User: An isoleucine on one of this target's strands lies against a nanobody's CDR3 loop. The target is a PA14 domain-containing protein from a Poribacteria bacterium, possibly just one domain of it.

The target reads: MVTREWLVETETPHTVRVDHWSTWSGKIHIYVDDELIFERRSKLSDTGVEHRFKVDGLPYIIRILYRTWHYEYELWVDGKLQ

The starting nanobody reads: QVQLVESGGGVVQPGRSLRLSCAASGSVSSINKMGWYRQAPGKQRELVASIRIDDGSTNYADSVKGRFTISRDNSKNTMYLQMNSLKPEDTAVYYCYAKQYIYYSPDEVEVYTYWGQGTQVTVSS

This is the structural model for those sequences.
């Protein structure tokens, strides 16, 4: 299981966390301020995962990019990579 | 929209106690977490305590553990912060906050943070 966490320093600070069980289940959990907001399993056809949500009116995007030998984890807030 | 109104701040001597209250009104049905931040002059706002609405679990800053207690009255949508053994370094404006998680669908959520106006707590001899 891989855990990736961001501290987003907007006017109200927020934490965003991704837990990814990249072996076996391919399960993904996304947390905002320690509250589970999204749960999904990876599919065989997936080339990545993208999940969009809003926090205090700003658009957030979580991307999990499936690379040849690893996964990359991105958080975008209002168009800006964190 | 959610409105938060704090009360209970004041001036007290070191070692004394205060109880802060935060009343929530408006669209309160999906408030998931409430708590307190504080900000002293020239410092960043810091988390003091929080409470989850669904299970009552609490979290405290290390600087207040054992002295402060957060609690909630579900019937009144009111949260309390009991502050015992107050120290001069507890002097700050205390802000109530609430978090609301609104699910438009299983895959679509918006998270809102609401703040009160703040209440001054001053601890001095």
């Amino acid at each position: 299981m891989v855990t990736r966490e961001w501290l987003v320093e907007t006017e109200t600070p927020h934490t965003v966390r991704v837990d990814h069980w990249s072996t076996w289940s391919g399960k993904i959990h996304i947390y905002v301020d320690d509250e589970l907001i999204f749960e999904r399993r990876s599919k065989l056809s997936d080339t990545g995962v993208e999940h969009r949500f809003k926090v205090d009116g700003l658009p957030y995007i979580i991307r999990i990019l499936y690379r040849t030998w690893h996964y990359e984890y991105e958080l975008w807030v209002d168009g800006k990579l964190q | 929209q959610v409105q938060l109104v704090e009360s209970g701040g004041g001036v007290v001597q070191p070692g004394r106690s205060l109880r802060l209250s935060c009343a929530a009104s408006g669209s309160v049905s999906s408030i998931n977490k409430m708590g307190w931040y504080r900000q002293a002059p020239g410092k960043q706002r810091e988390l003091v305590a929080s409470i989850r609405i669904d299970d009552g679990s609490t979290n405290y800053a290390d600087s207040v553990k054992g002295r402060f207690t957060i609690s909630r009255d579900n019937s009144k949508n009111t949260m309390y912060l009991q502050m015992n053994s107050l120290k001069p370094e507890d002097t700050a404006v205390y802000y109530c906050y609430a978090k609301q998680y609104i699910y438009y669908s299983p895959d679509e959520v918006e998270v809102y943070t609401y703040w009160g106006q703040g209440t001054q707590v001053t601890v001095s001899s």

How do they meet?

Reply: All structures and binding effects here are computed predictions, not laboratory measurements. Numbering is sequential along each chain, with no antibody scheme.

That isoleucine is the target's I37, in a site built from strands and the loop residues T12, D33, D56 and G57. The binder's CDR3 covers I37 and forms backbone hydrogen bonds with the target's K54 and D56, while binder K99 and R52 make salt bridges to D33 and E35, respectively. Each variant is compared with the working design, the best so far.

User: What do the binder edits Y101→F and T113→N do in CDR3?

Reply: The variant ranks better and becomes the working design. F101 still rests on the target's E35 and I37 but lacks the hydroxyl that bonded to the V32 backbone. N113 keeps threonine's contact with T12 and hydrogen bonds to D56, and also packs against D56. Elsewhere, hydrogen bonds from binder K33 and K99 disappear. Neither edit can be credited alone.

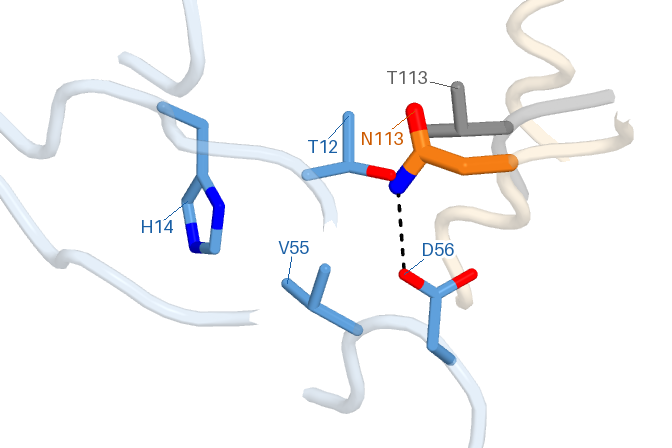
T113→N beside the target's T12, H14, V55 and D56, with the old side chain gray, the new one orange and target residues blue. Here and below, any dashes link polar atoms that lie close in one sampled model; the description keeps to bonds found in a majority of the models.

User: And F101→M with P106→F, in the same loop?

Reply: This ranks far worse, with no reliable pose. F101 had lain on the target's E35 and I37, while P106 only grazed I37. Losing the flat ring or the loop-stiffening proline could be responsible.

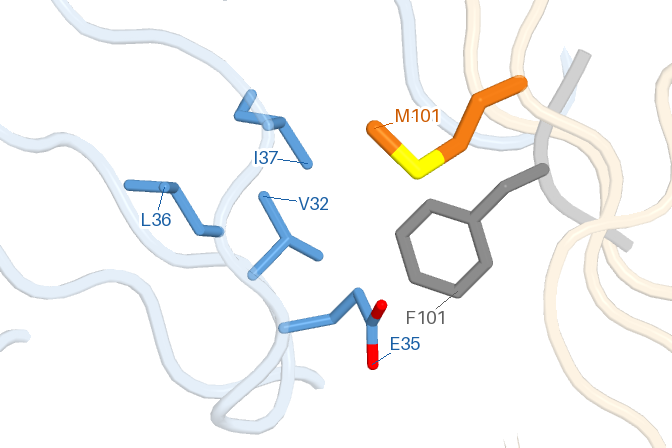
F101→M near the target's V32, E35, L36 and I37.

User: What about K99→I, early in CDR3?

Reply: It ranks far worse, and the binder cannot be placed with confidence. Lysine lies against the target's D33 and pairs with its charge. Isoleucine offers that carboxylate no partner, which probably contributes.

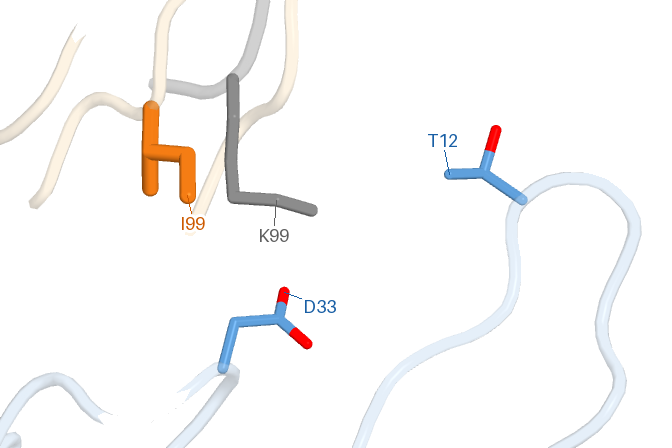
K99→I with the target's T12 and D33.

User: How does F101→V fare?

Reply: It ranks worse. Valine touches the target's I37 but no longer reaches E35, suggesting that the ring's breadth matters. Neighbors rearrange too: binder K33 gains a salt bridge to E35, K99 shifts its packing from D33 to E35, and D107 leaves the target's F38.

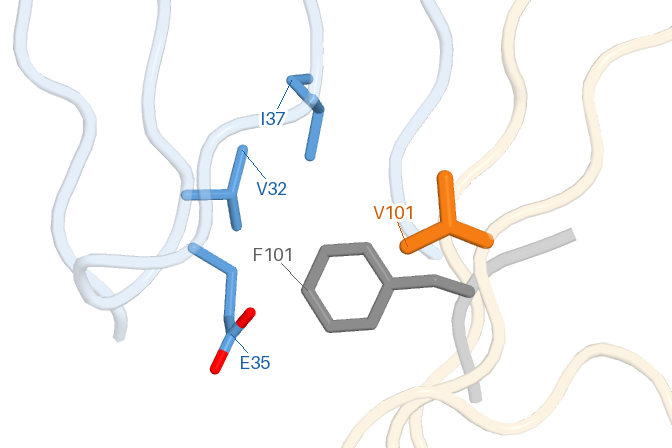
F101→V beside the target's V32, E35 and I37.

User: And V111→I, farther along CDR3?

Reply: That ranks better and is carried forward. The backbone hydrogen bonds to the target's K54 and D56 remain, and where valine touched V55, isoleucine reaches V32 as well. The extra carbon seems to fill this hydrophobic spot more completely.

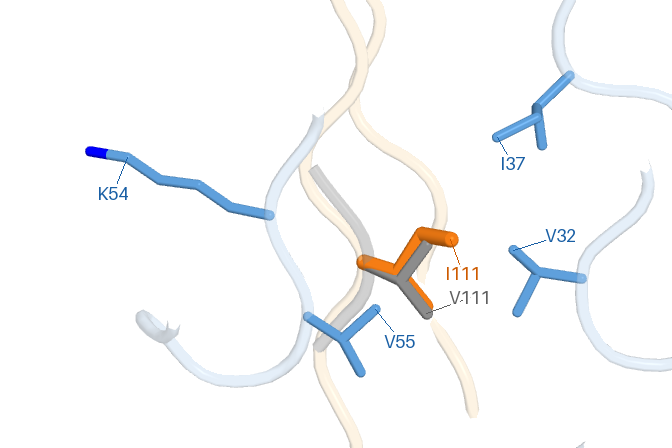
V111→I among the target's V32, I37, K54 and V55.

User: What happens with N113→Y?

Reply: The variant ranks far worse and has no dependable pose. Asparagine fits against the target's T12 and D56, hydrogen bonding to the latter. A large ring may be unable to use that space.

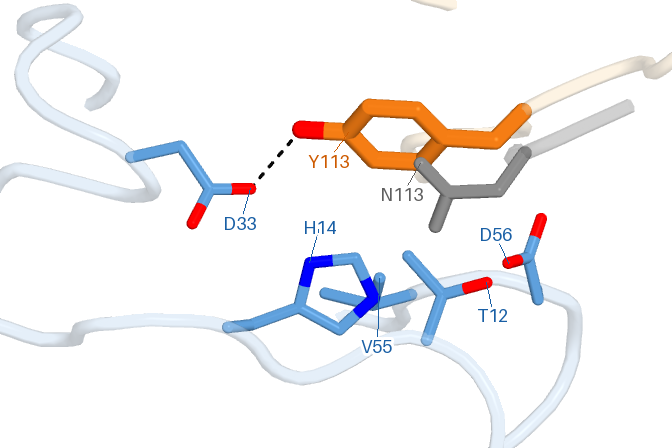
N113→Y with the target's T12, H14, D33, V55 and D56.

User: And next door, Y112→D?

Reply: Far worse is the ranking, with the placement uncertain. Tyrosine rested against the target's D56. Aspartate removes that ring and would bring one negative charge near another, a plausible source of repulsion.

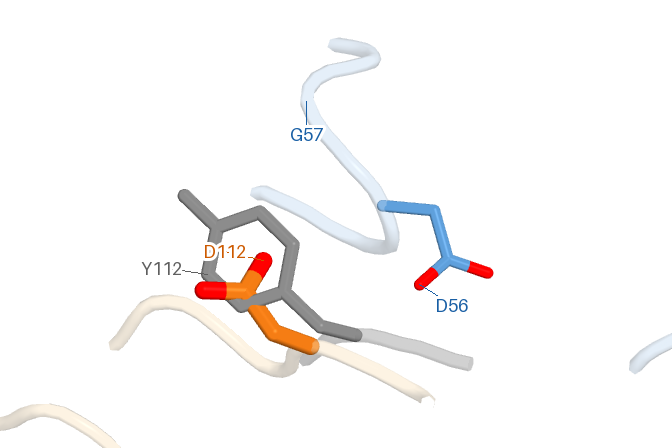
Y112→D near the target's D56 and G57.

User: What do D107→N and I111→K do together in CDR3?

Reply: They rank far worse, and no convincing complex emerges. D107 had touched the target's F38, and I111 its V32 and V55. Burying a charge against those valines looks costly, though this pair cannot establish which edit is responsible.

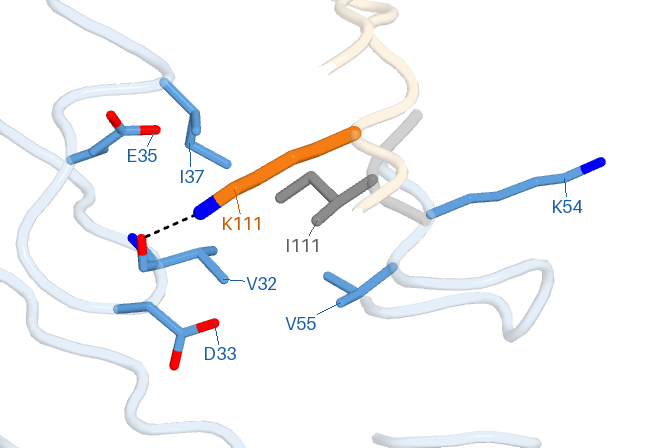
I111→K amid the target's V32, D33, E35, I37, K54 and V55.

User: What about I111→T alone?

Reply: It also ranks far worse, without a trustworthy pose. Threonine is nearly valine's shape but would present a hydroxyl to the target's V32 and V55. The inference is that this spot needs a nonpolar side chain.

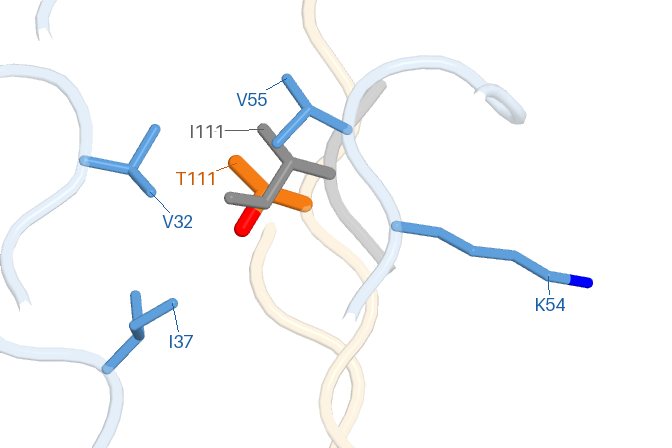
I111→T with the target's V32, I37, K54 and V55.

User: How about I53→S in CDR2 with Y103→F in CDR3?

Reply: The ranking is about level, so neither is kept. Position 53 has no consistent target contact with either residue. Y103 only brushes the target's L36 and I37 in the working design; phenylalanine settles onto I37, with no evident net benefit.

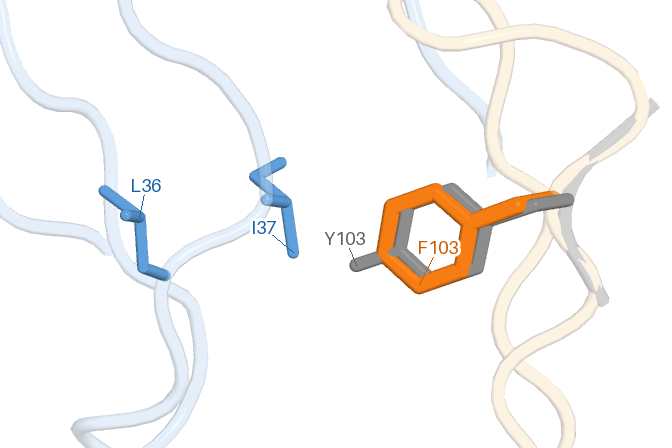
Y103→F beside the target's L36 and I37.

User: And Y103→W with Y112→F?

Reply: This pair ranks better, and both join the working design. Tryptophan lies against the target's I37, which tyrosine only skimmed, while F112 has less contact with D56 than tyrosine had. The broader ring at 103 may help, but neither edit is tested separately.

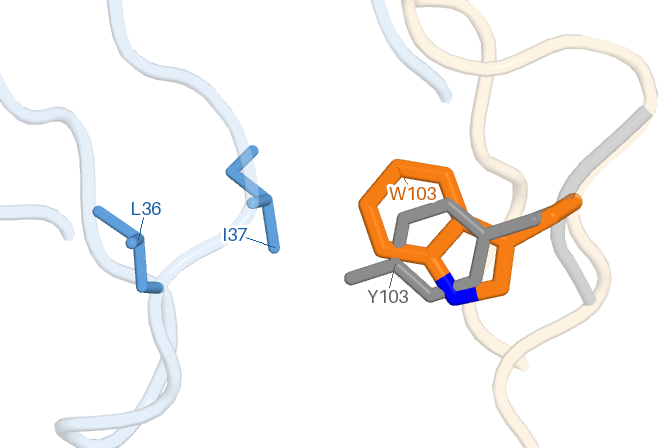
Y103→W beside the target's L36 and I37.

User: What does E110→R do in CDR3?

Reply: It ranks worse. Glutamate lay along the target's K54 and hydrogen bonded to the G57 backbone; arginine contacts D56 instead, and the pose shifts. Binder D107 and E108 pick up K54, but F101 and V109 lose I37, and D107 loses F38. Reversing the charge beside a lysine may drive that movement.

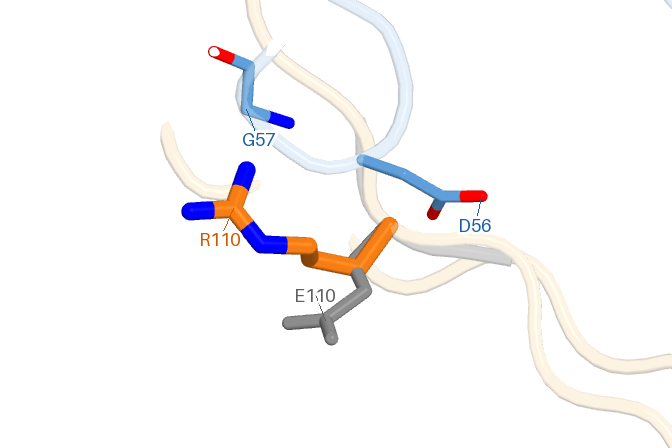
E110→R near the target's D56 and G57, with the old binder laid onto the new pose.

User: What about the CDR3 pair K99→T and Y104→L?

Reply: Together they rank worse. Threonine gives up the packing and salt bridge with the target's D33, while position 104 has no lasting target contact before or after. The lost charge pair is the likelier cause.

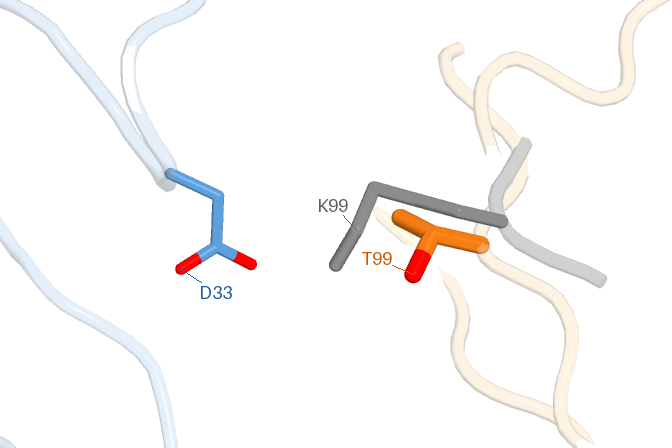
K99→T with the target's D33.

User: And I53→S by itself?

Reply: The ranking is essentially unchanged, and the edit is left out. Neither side chain steadily touches the target, which fits the lack of effect.

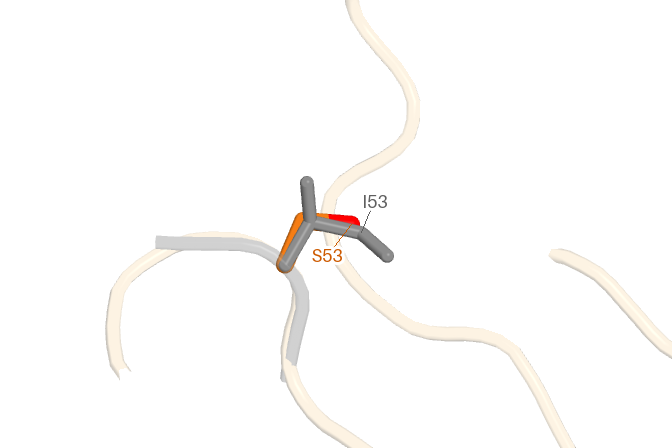
I53→S, with no target residue close enough to be drawn.

User: How does K33→R in CDR1 fare with Y104→L?

Reply: It ranks about the same, so the working design stays. Binder R33 forms a salt bridge to the target's E35, where lysine had no steady partner, and L104 makes no regular contact. Binder D107 gains a hydrogen bond to H51, and E110 a salt bridge to K54. The contacts do not explain why these additions bring no gain.

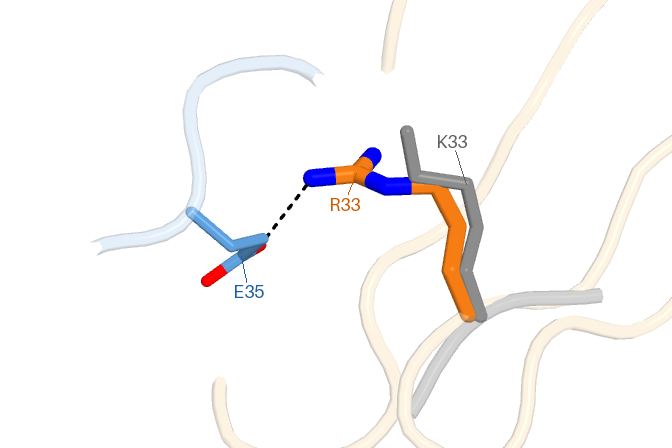
K33→R beside the target's E35.

User: What if I111→V and N113→T restore those starting residues?

Reply: The result ranks far worse. Hydrogen bonds to the target's K54 and D56 survive, but position 111 loses V32 and position 113 no longer packs against D56. New contacts from binder N32 to E35 and F101 to V32 do not compensate. Close side-chain fit appears to matter, although only position 111 has been compared this way on its own.

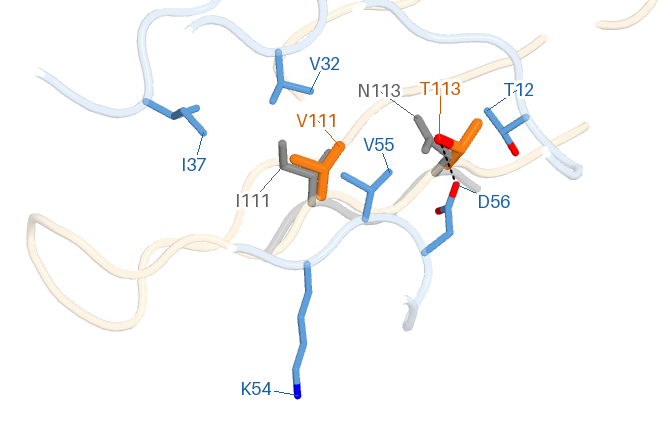
I111→V and N113→T with the target's T12, V32, I37, K54, V55 and D56.

User: And K99→R with N113→R?

Reply: That variant ranks far worse, with no credible pose. Arginines might seem to suit the target's D33 and D56, but they are bulkier than the lysine and asparagine that sat there. Crowding at either position is possible.

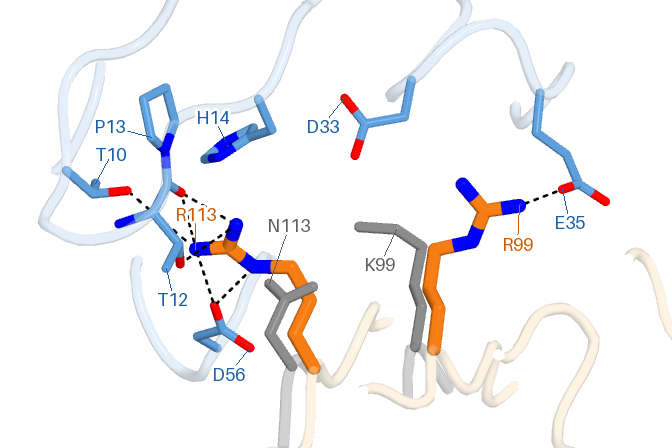
N113→R and K99→R near the target's T10, T12, P13, H14, D33, E35 and D56.

User: What about I53→S with K99→T?

Reply: The combination ranks worse. Position 53 still makes no steady contact, T99 loses the target's D33, and binder V109 loses its backbone bond to K54. Since I53→S alone is neutral, K99→T is the probable cause. Why threonine costs less than isoleucine did is unclear from the contacts.

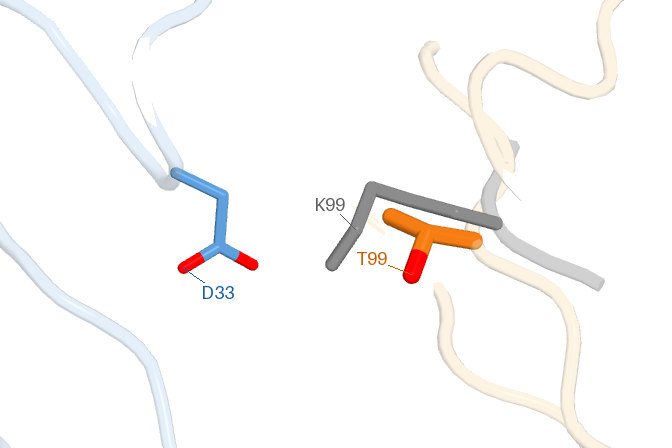
K99→T beside the target's D33.

User: Which design comes out best overall?

Reply: The one carrying Y101→F, Y103→W, V111→I, Y112→F and T113→N, all in CDR3. It ranks far better than the start, and its predicted interface is moderately confident.

Its sequence is: QVQLVESGGGVVQPGRSLRLSCAASGSVSSINKMGWYRQAPGKQRELVASIRIDDGSTNYADSVKGRFTISRDNSKNTMYLQMNSLKPEDTAVYYCYAKQFIWYSPDEVEIFNYWGQGTQVTVSS

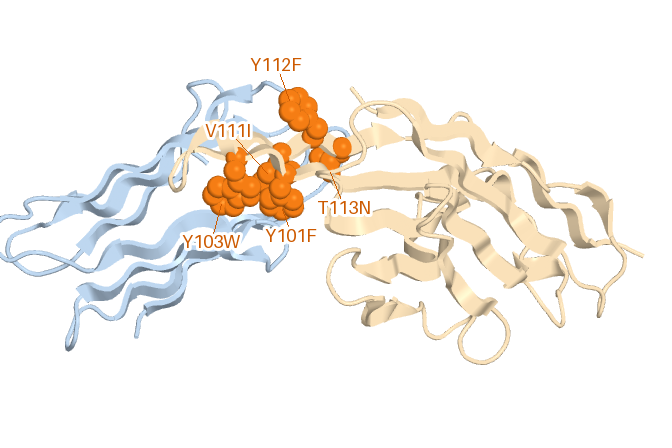
The whole final complex, with the target pale blue, the binder pale orange and side chains that differ from the start as orange spheres.

User: So what does this target want from a binder?

Reply: The predictions favor a CDR3 that pairs its backbone with the target's K54 and D56, through binder positions 109, 111 and 113, and covers the nearby hydrophobic residues. That means isoleucine at 111 against V32 and V55, and aromatic rings at 101 and 103 over I37, alongside V109.

Around that core, they favor lysine at 99 for the target's D33, glutamate at 110 beside K54, and a compact polar residue such as asparagine at 113 between T12 and D56. Binder R52 on E35, D107 on F38 and framework W115 on T12 complete the interface. Binder D54 sits near the like-charged E35, but no variant tests it.

The predictions disfavor polar or charged residues at 111, bulk at 113, aspartate at 112, a small side chain at 101, charge reversal at 110 and loss of the lysine at 99.